# A nanobody against a halobacterial acyltransferase

Target, an acyltransferase from Halobacteria (possibly a single domain): MTHRNADDKDLDTPSRTGVFVAQTETEREDAFSIRRTVFVEEQDVAEELEWDEHDEPDADATHLVAYDDGTVVGAARVRAYDEETAKIERVVVAADRRESGWGRRIMTTAEQEAEEMGFSKVILNAQIRVQPFYESLGYEAFGDEFMDAEIPHISMRKRL

Starting nanobody (VHH): QVQLQESGGGLVQAGGSLRLSCAASERDFSEYSVGWFRQAPGREREFLAQILGGDDKTYYAESVKDRTTISRDNAKNTVYLEMNNLNADDTGIYFCAADNPFYSDGIYGYAYWGQGTQVTVSS

Structure prediction before any mutation:
């Protein structure tokens, strides 16, 4: 039995605060919008590299969207990696909300979703620079360091 | 709300060296990871070097690692980029960027960016 923050699009009054599974087209568009703002516009990731098959409507990816009093402030994507393992990707936080705890809130929800989907493990790729953040969440590095867009990265994993 | 200011840019002769400074408003800048990037006109921003907060481990882009040094002076709250044997391809705007890994949101890309300093290499 899964538990999620309830979303009712017809309750159009209180602005929401929290991290939610994107269940409506509007919520999905909000998640994609903040990813574009951060990765494409701010970080200069090429548009064609940001979007992939896991963003298509019939893909088995779960999109998360974060709201602060109704304002879109973050997103993430959770998908199957293998039978036991989910992969968390595309974690973003709006520039004006960074270092205020939103990344931790997004990761907590993403891990809960992965567990509810039946996965016992999570993997992700982290820039070396932010490895301590993921270690504080219980992730451990594995494998060799590698360069992606000439920035050092490491794969990390956590048992749920 | 960390404010970063680059300095040390300007005109440099080919074969020469540059030393750029990244000064921060935040008192405990030694806890911040700092990266240097550059952008030539009409090109994508390019990573050059980074120094990690806490342990000062350094990483360099392969294309420049044989002639580039990143370092930190905690007493001056400043991170430096030195690059030797400059050529015309090194012309561009150089940016420093920073974040604190323990308060970061685990995102790609640095949280704070300076406005950049122009380096022009003449032949």
């Amino acid at each position: 039995m899964t538990h999620r923050n309830a979303d009712d699009k017809d309750l159009d009054t209180p602005s929401r605060t929290g991290v939610f599974v994107a269940q409506t087209e509007t919520e999905r568009e909000d998640a994609f919008s903040i990813r574009r703002t951060v990765f494409v516009e701010e970080q200069d990731v090429a548009e064609e590299l940001e979007w992939d098959e896991h963003d298509e409507p019939d893909a088995d990816a779960t999109h998360l969207v974060a709201y602060d009093d109704g304002t879109v402030v973050g997103a993430a994507r959770v998908r199957a990696y293998d039978e036991e393992t989910a992969k968390i990707e595309r974690v973003v936080v709006a520039a004006d909300r960074r270092e205020s705890g939103w990344g931790r809130r997004i990761m907590t929800t993403a891990e809960q979703e992965a567990e509810e989907m039946g996965f016992s493990k999570v993997i992700l790729n982290a820039q070396i620079r932010v490895q301590p953040f993921y270690e504080s969440l219980g992730y451990e590095a594995f494998g060799d360091e590698f360069m992606d867009a000439e920035i050092p990265h490491i794969s990390m994993r956590k048992r749920l | 709300q960390v404010q970063l200011q680059e300095s040390g840019g300007g005109l440099v002769q080919a074969g020469g060296s540059l030393r750029l400074s990244c000064a921060a408003s935040e008192r405990d800048f030694s806890e911040y990871s700092v990266g240097w990037f550059r952008q030539a006109p009409g090109r994508e921003r390019e990573f050059l070097a980074q120094i990690l907060g806490g342990d000062d481990k350094t990483y360099y882009a392969e294309s420049v690692k044989d002639r580039t040094t990143i370092s930190r002076d905690n007493a001056k709250n400043t991170v430096y980029l030195e690059m030797n044997n400059l050529n015309a391809d090194d012309t561009g705007i150089y940016f420093c960027a920073a974040d604190n890994p323990f308060y970061s949101d685990g995102i790609y890309g640095y949280a704070y960016w300076g406005q950049g300093t122009q380096v022009t290499v003449s032949s």

The site on the target took in helical residues such as Phe39 and Phe133, a stretch from Val91 to Glu99, and the region around Gln127 and Arg129. The nanobody reached it mainly through CDR3, with help from CDR1, CDR2 and the framework. Numbering runs sequentially along each chain, not by an antibody scheme.

All structures and binding outcomes here were computed, not measured. Each trial made substitutions in the template, the best nanobody up to that point, and was compared with it.

## CDR3 and the edges of the site

In trial 1, Y108D/A111D, predicted affinity fell. Binder Tyr108 had rested against target Phe39 and Gln127, while Ala111 only grazed target Arg98. The variant could not be placed reliably. Trading an aromatic ring for a small charged group beside a phenylalanine was the likelier problem, though neither change was isolated.

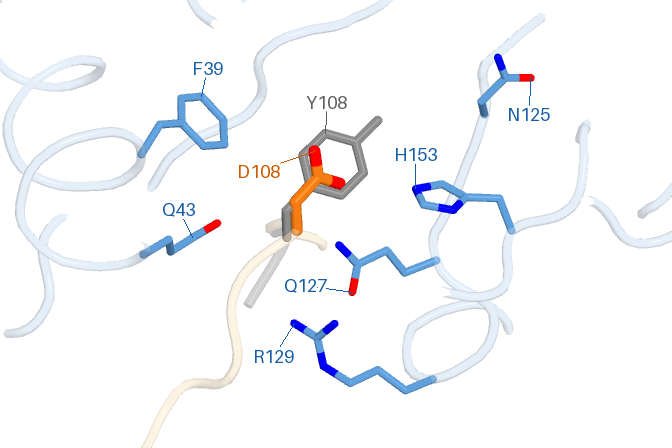
Y108D near target Phe39, Gln127 and Arg129, with the old side chain gray, the new one orange and target residues blue. Here and below, any dashes link polar atoms that lie close in one sampled model; only those that persist from model to model count as bonds in the text.

Trial 2, L52D/Y103F/S104G, was disfavored by the calculation. Leu52 in CDR2 had lain against target Ile128 and Arg129, whereas binder Tyr103 and Ser104 made only glancing contacts. No dependable pose emerged. Aspartate might seem a good partner for arginine, but it may have poorly replaced leucine's nonpolar surface.

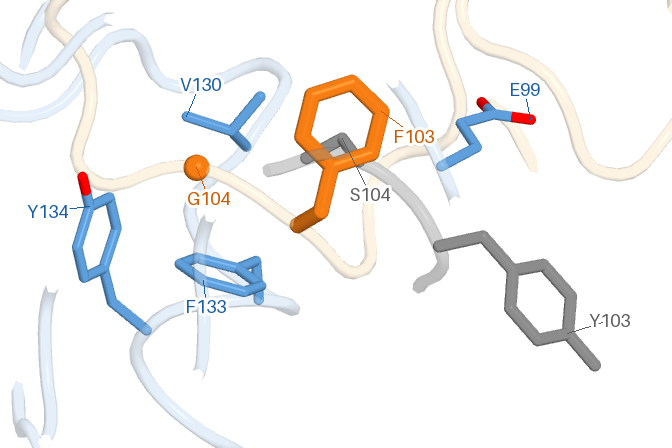
Y103F/S104G laid onto the template's pose, with target Glu99, Val130 and Phe133.

With Y112F in trial 3, the modelled interface improved greatly. Binder Tyr112 had both touched and hydrogen-bonded to target Glu99; phenylalanine kept the contact without the hydroxyl. Binder Tyr108 gained backbone hydrogen bonds to target Gln127 and Arg129, and Ala111 gained one to Arg98, while Asp105 lost its bond to the backbone of target Trp102. Removing the hydroxyl may have let CDR3 settle more closely. Y112F was carried into the template.

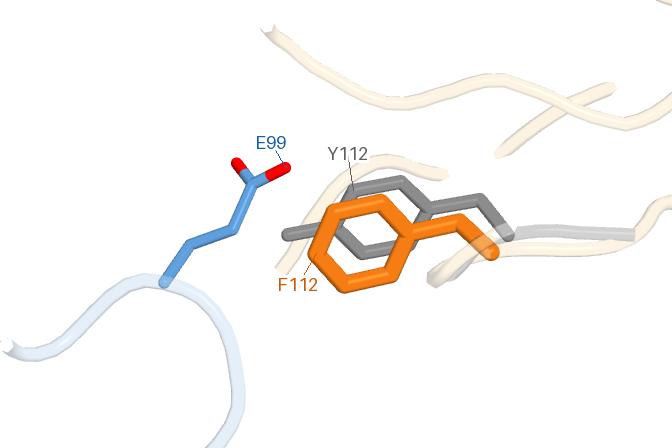
Y112F beside target Glu99.

## The middle of CDR3

Predicted binding was much weaker in trial 4, L52D/D105L/A111E. Binder Asp105 had touched target Val93 and hydrogen-bonded to the backbone of Glu99 and Gly103. A carboxylate suits exposed backbone NH groups, which a leucine side chain cannot satisfy. Binder Leu52 against target Arg129 and Ala111 against Arg98 were also replaced, and without a credible pose the cause stayed uncertain.

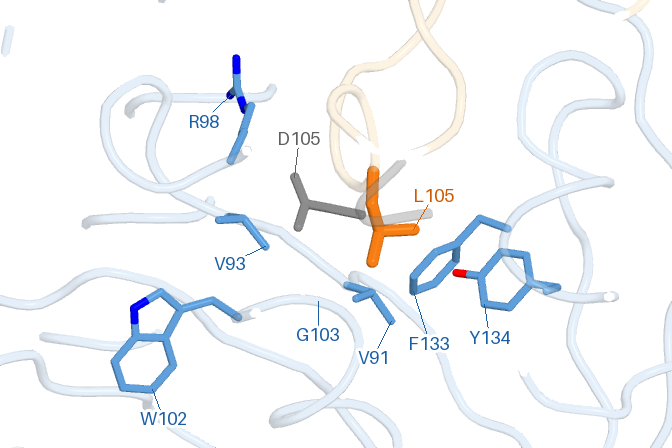
D105L among target Val93, Arg98, Trp102 and Gly103.

G106N, alone in trial 5, made predicted affinity fall sharply. Binder Gly106 had formed a backbone hydrogen bond to target Tyr134, and the variant's position on the target was unresolved. This template's loop arrangement may not have accommodated the added side chain.

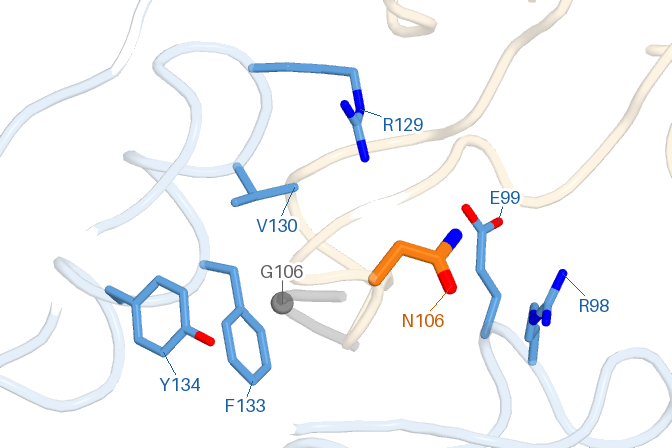
G106N laid onto the template's pose, near target Arg129, Val130 and Tyr134.

The modelled interface deteriorated badly in trial 6, N100Y/S104K/F112W. Binder Asn100 had made a backbone hydrogen bond to target Glu99, Phe112 had leaned on that same residue, and Ser104 had brushed target Val130 and Phe133. Three larger side chains may have crowded this edge, but there was no trustworthy pose to check.

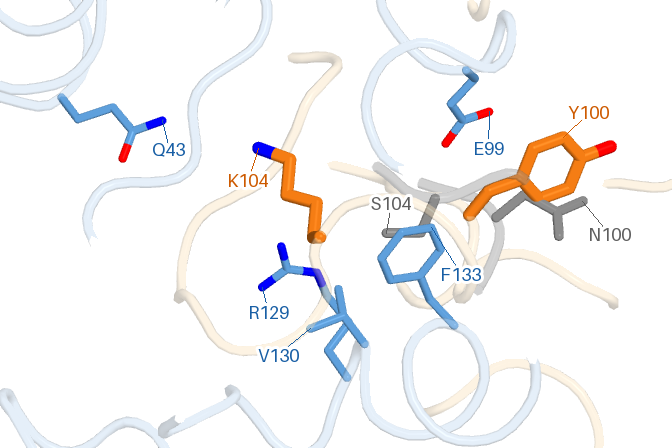
N100Y/S104K laid onto the template's pose, with target Glu99, Val130 and Phe133.

Trial 7, Y103F/I107V/Y110N, was expected to be a far weaker binder. Ile107 of the nanobody had nestled against target Val91, Val92, Val93 and Arg98, and Tyr110 had covered Arg129; Tyr103 scarcely reached the target. No reliable complex was obtained. Shrinking positions 107 and 110 plausibly removed useful packing surface.

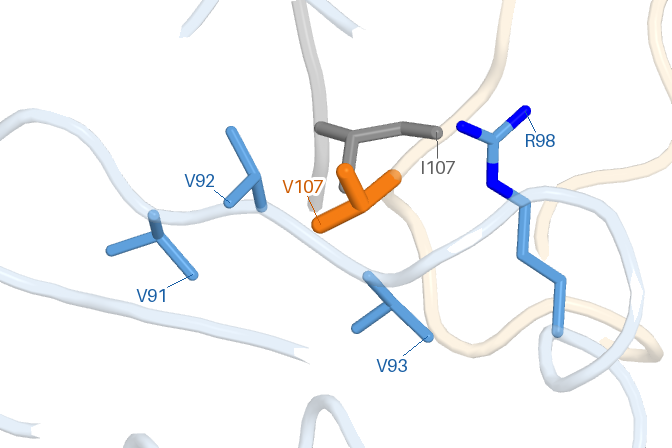
I107V against target Val91, Val92, Val93 and Arg98.

## Around target Phe39, Val93 and Arg129

The calculation strongly disfavored Y32W/Y103L/Y108W in trial 8. Binder Trp108 kept the contact with target Phe39 and spread onto Gln43, Ala149 and Ile151, but lost tyrosine's backbone hydrogen bond to Gln127. Framework Phe47 left target Ile151, and binder Ala111 lost its bond to Arg98, though Asp105 and Tyr110 gained hydrogen bonds. Binder Trp32 had no consistent contact, and Leu103 remained marginal. The larger ring may have displaced its neighbors; its broader contact did not rescue this combination.

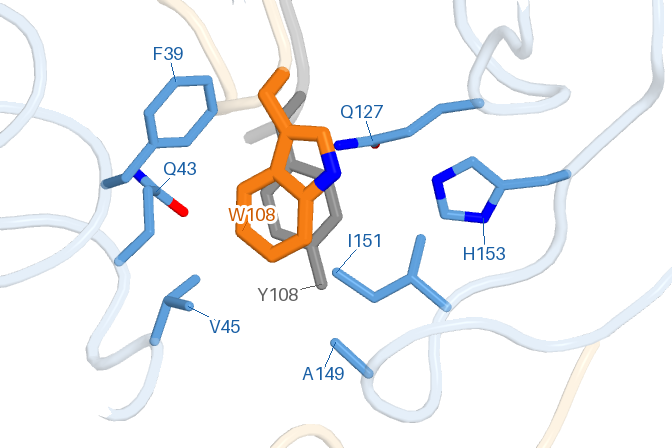
Y108W with target Phe39, Gln43, Gln127, Ala149 and Ile151.

For S33W/G109N in trial 9, predicted binding was far weaker. Both binder positions had met target Arg129, Ser33 by packing from CDR1 and Gly109 through a backbone hydrogen bond. The variant found no convincing placement, perhaps because there was too little room around the arginine for this much added bulk.

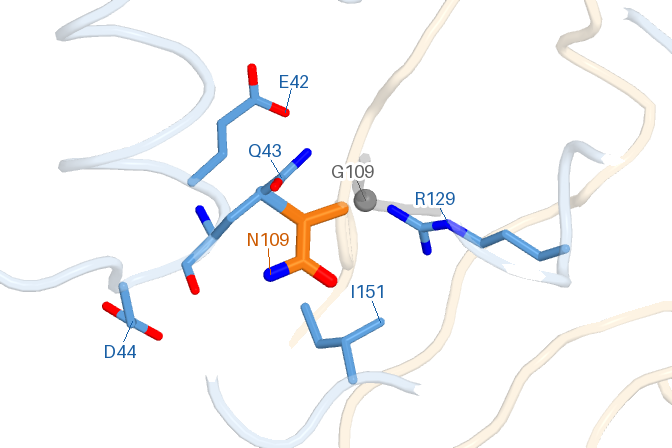
G109N near target Gln43, Asp44 and Arg129.

Trial 10, S104G/I107T, brought a large fall in predicted affinity. Binder Thr107 kept target Val93 and the backbone hydrogen bond to Arg129, but no longer reached Val91, Val92 or Arg98. Binder Gly104 lost a faint contact with target Val130, and the Phe47 contact and Ala111 hydrogen bond also disappeared. A shorter, more polar residue at 107 probably suited the valine-rich surface poorly, although the glycine could have contributed.

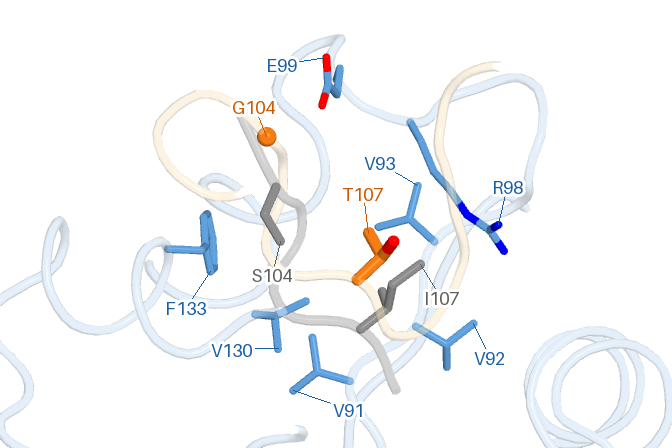
S104G/I107T with target Val91, Val92, Val93, Val130 and Phe133.

P101Y/D105T/G106S in trial 11 was heavily disfavored by the calculation. Binder Pro101 had sat against target Pro132, Asp105 had engaged the target backbone, and Gly106 had bonded to target Tyr134. The pose became uncertain. Losing proline's rigidity, glycine's freedom and the carboxylate together may have disrupted the loop.

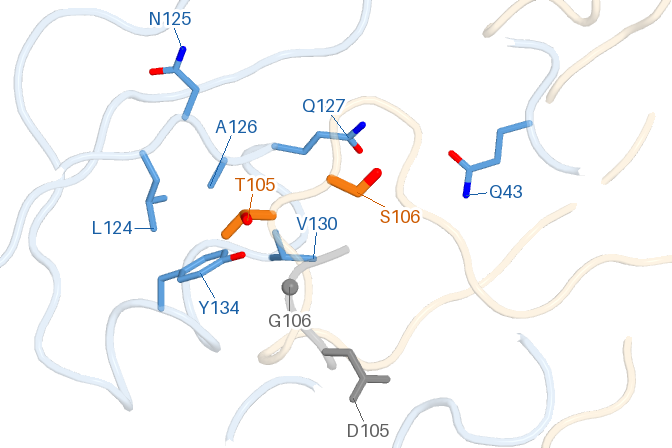
D105T/G106S laid onto the template's pose, near target Gln127, Val130 and Tyr134.

In trial 12, S33Y/Y103F/G106E, the modelled interface deteriorated markedly, and no pose could be trusted. A large ring replaced binder Ser33 beside target Arg129, and a long acidic side chain replaced Gly106 by target Tyr134. Either seemed a likelier cause than the lost hydroxyl at the lightly engaged binder position 103.

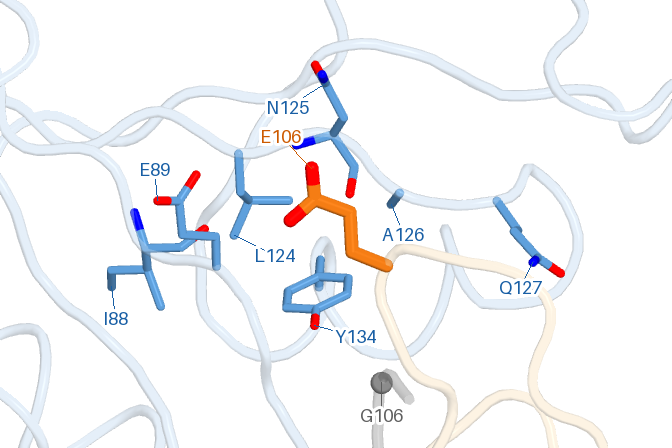
G106E laid onto the template's pose, among target Leu124, Gln127 and Tyr134.

## The charged rim at target Arg98, Glu99 and Arg129

Trial 13, D99Y/I107V, gave much weaker predicted binding. Binder Asp99 had formed a salt bridge with target Arg129, while also lying near the like-charged target Glu99. Tyrosine removed the charge behind both effects, and valine shortened the binder's reach toward target Val91 through Val93. With no reliable pose, the two changes could not be weighed separately.

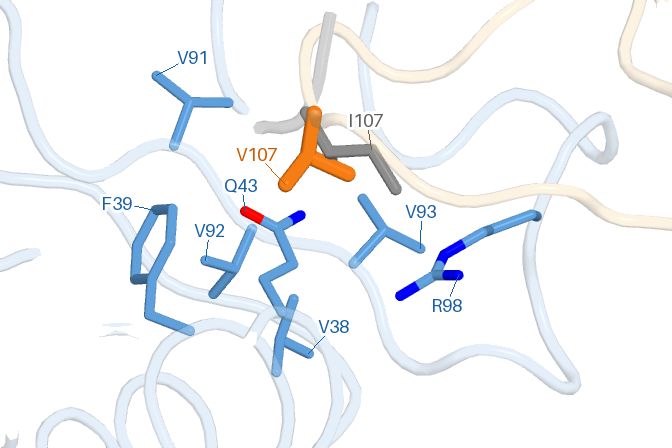
I107V with target Phe39, Val91, Val92, Val93 and Arg98.

Predicted affinity rose with Y103K/A111D in trial 14. Binder Lys103 lay against target Glu99, which tyrosine had hardly reached. Binder Asp111 kept alanine's packing and backbone hydrogen bond with target Arg98, though it also came near Glu99. Both new charges complemented a neighbor, a plausible benefit even though no new salt bridge appeared.

Elsewhere, binder Tyr32 gained a hydrogen bond to target Glu99, Asp105 regained its bond to Trp102, and Asp99 was no longer close to the target glutamate. Binder Asn100 and Ile107 lost backbone hydrogen bonds. Both substitutions entered the template, and the presence of A111D here strengthened the suspicion against Y108D in trial 1.

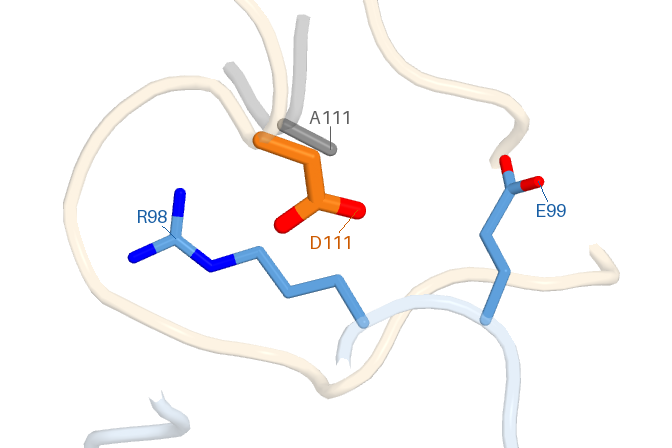
A111D beside target Arg98 and Glu99.

D99E/I107V, trial 15, was expected to bind far more weakly and could not be positioned with confidence. Glutamate preserved the binder's charge opposite target Arg129, but its extra length may have spoiled the salt bridge. Valine again trimmed the side chain facing the target's valines, so the two explanations remained entangled.

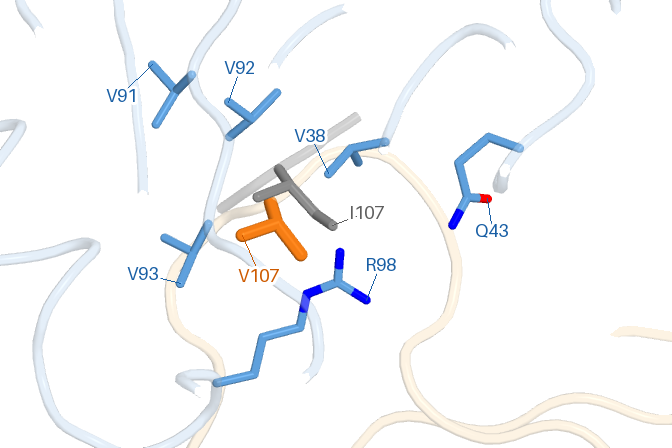
I107V near target Val38, Val91, Val93 and Arg98.

With S33N/Y59N/G106N in trial 16, the modelled interface improved. Binder Asn33 stayed against target Arg129 and added a hydrogen bond to its backbone. Asn59 in CDR2 kept target Pro152 but gave up Ile128. Binder Asn106 bonded to the backbone of target Val93, replacing glycine's bond to Tyr134. Binder Ser104 now packed against target Val130 and Phe133, while Asp105 lost its Trp102 bond and Gly103 packing, and Ile107 left Val92.

These shifts suggested a reseated loop, with small amides well suited to exposed target backbone. Because G106N alone had been disfavored in trial 5, its effect apparently depended on the accompanying or earlier substitutions. All three were carried forward.

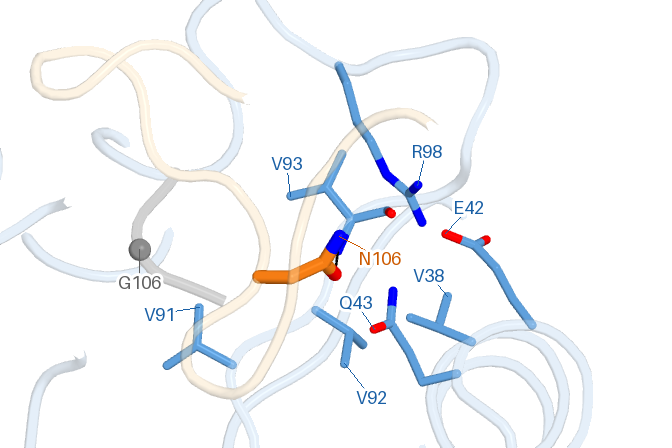
G106N with the old binder laid onto the new pose, near target Val91, Val92, Val93 and Arg98.

Predicted affinity fell steeply in trial 17, P101Q/S104L. Binder Pro101 had rested on target Pro132 and shared a backbone hydrogen bond with Phe133, while Ser104 fitted against Val130 and Phe133. The variant had no dependable pose. Glutamine may have loosened the loop, or leucine, despite its nonpolar neighbors, may have been too large.

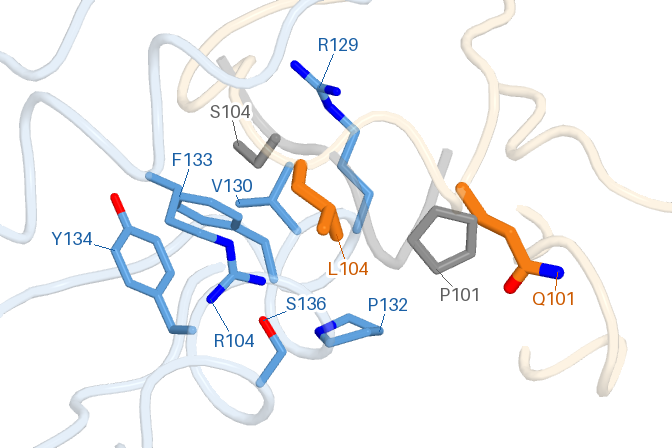
P101Q/S104L with target Val130, Pro132 and Phe133.

## The complete interface

The best design came from trial 16 and carried S33N/Y59N/Y103K/G106N/A111D/Y112F. Its interface was modelled with confidence, and its predicted binding was far stronger than the starting nanobody's.

Final sequence: QVQLQESGGGLVQAGGSLRLSCAASERDFSEYNVGWFRQAPGREREFLAQILGGDDKTNYAESVKDRTTISRDNAKNTVYLEMNNLNADDTGIYFCAADNPFKSDNIYGYDFWGQGTQVTVSS

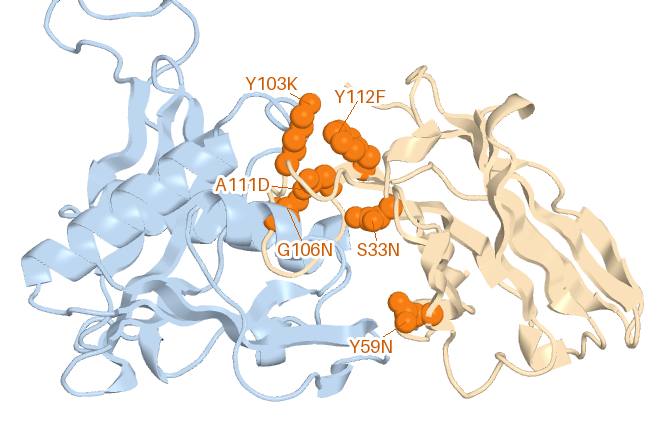
The whole final complex, with the target pale blue, the binder pale orange and side chains that differ from the start as orange spheres.

The predictions favored a binder whose CDR3 combined nonpolar packing with hydrogen bonds to the target backbone. In the final model, binder Ile107 met target Arg90 and Val91, Tyr108 met Phe39 and Arg90, and Pro101 and Phe102 covered Pro132. Binder Asp105 bonded to the backbone of target Glu99 and Gly103, and Asn106, in this setting, to that of Val93. Target Arg129 was surrounded by binder Asn33, Leu52, Asp99, Gly109 and Tyr110, with the aspartate supplying a salt bridge. At target Arg98 and Glu99, the calculation favored phenylalanine over tyrosine at binder position 112, the only gain traced to a single substitution, and Lys103 with Asp111 as a pair.

The predictions argued against shortening binder Ile107, replacing Asp99, Asp105, Pro101 or Tyr108, putting aspartate at 52, and adding bulk at 104 or 109 or a ring at 33. These warnings came from combined substitutions, so they were firmest where the pattern repeated, as at position 107.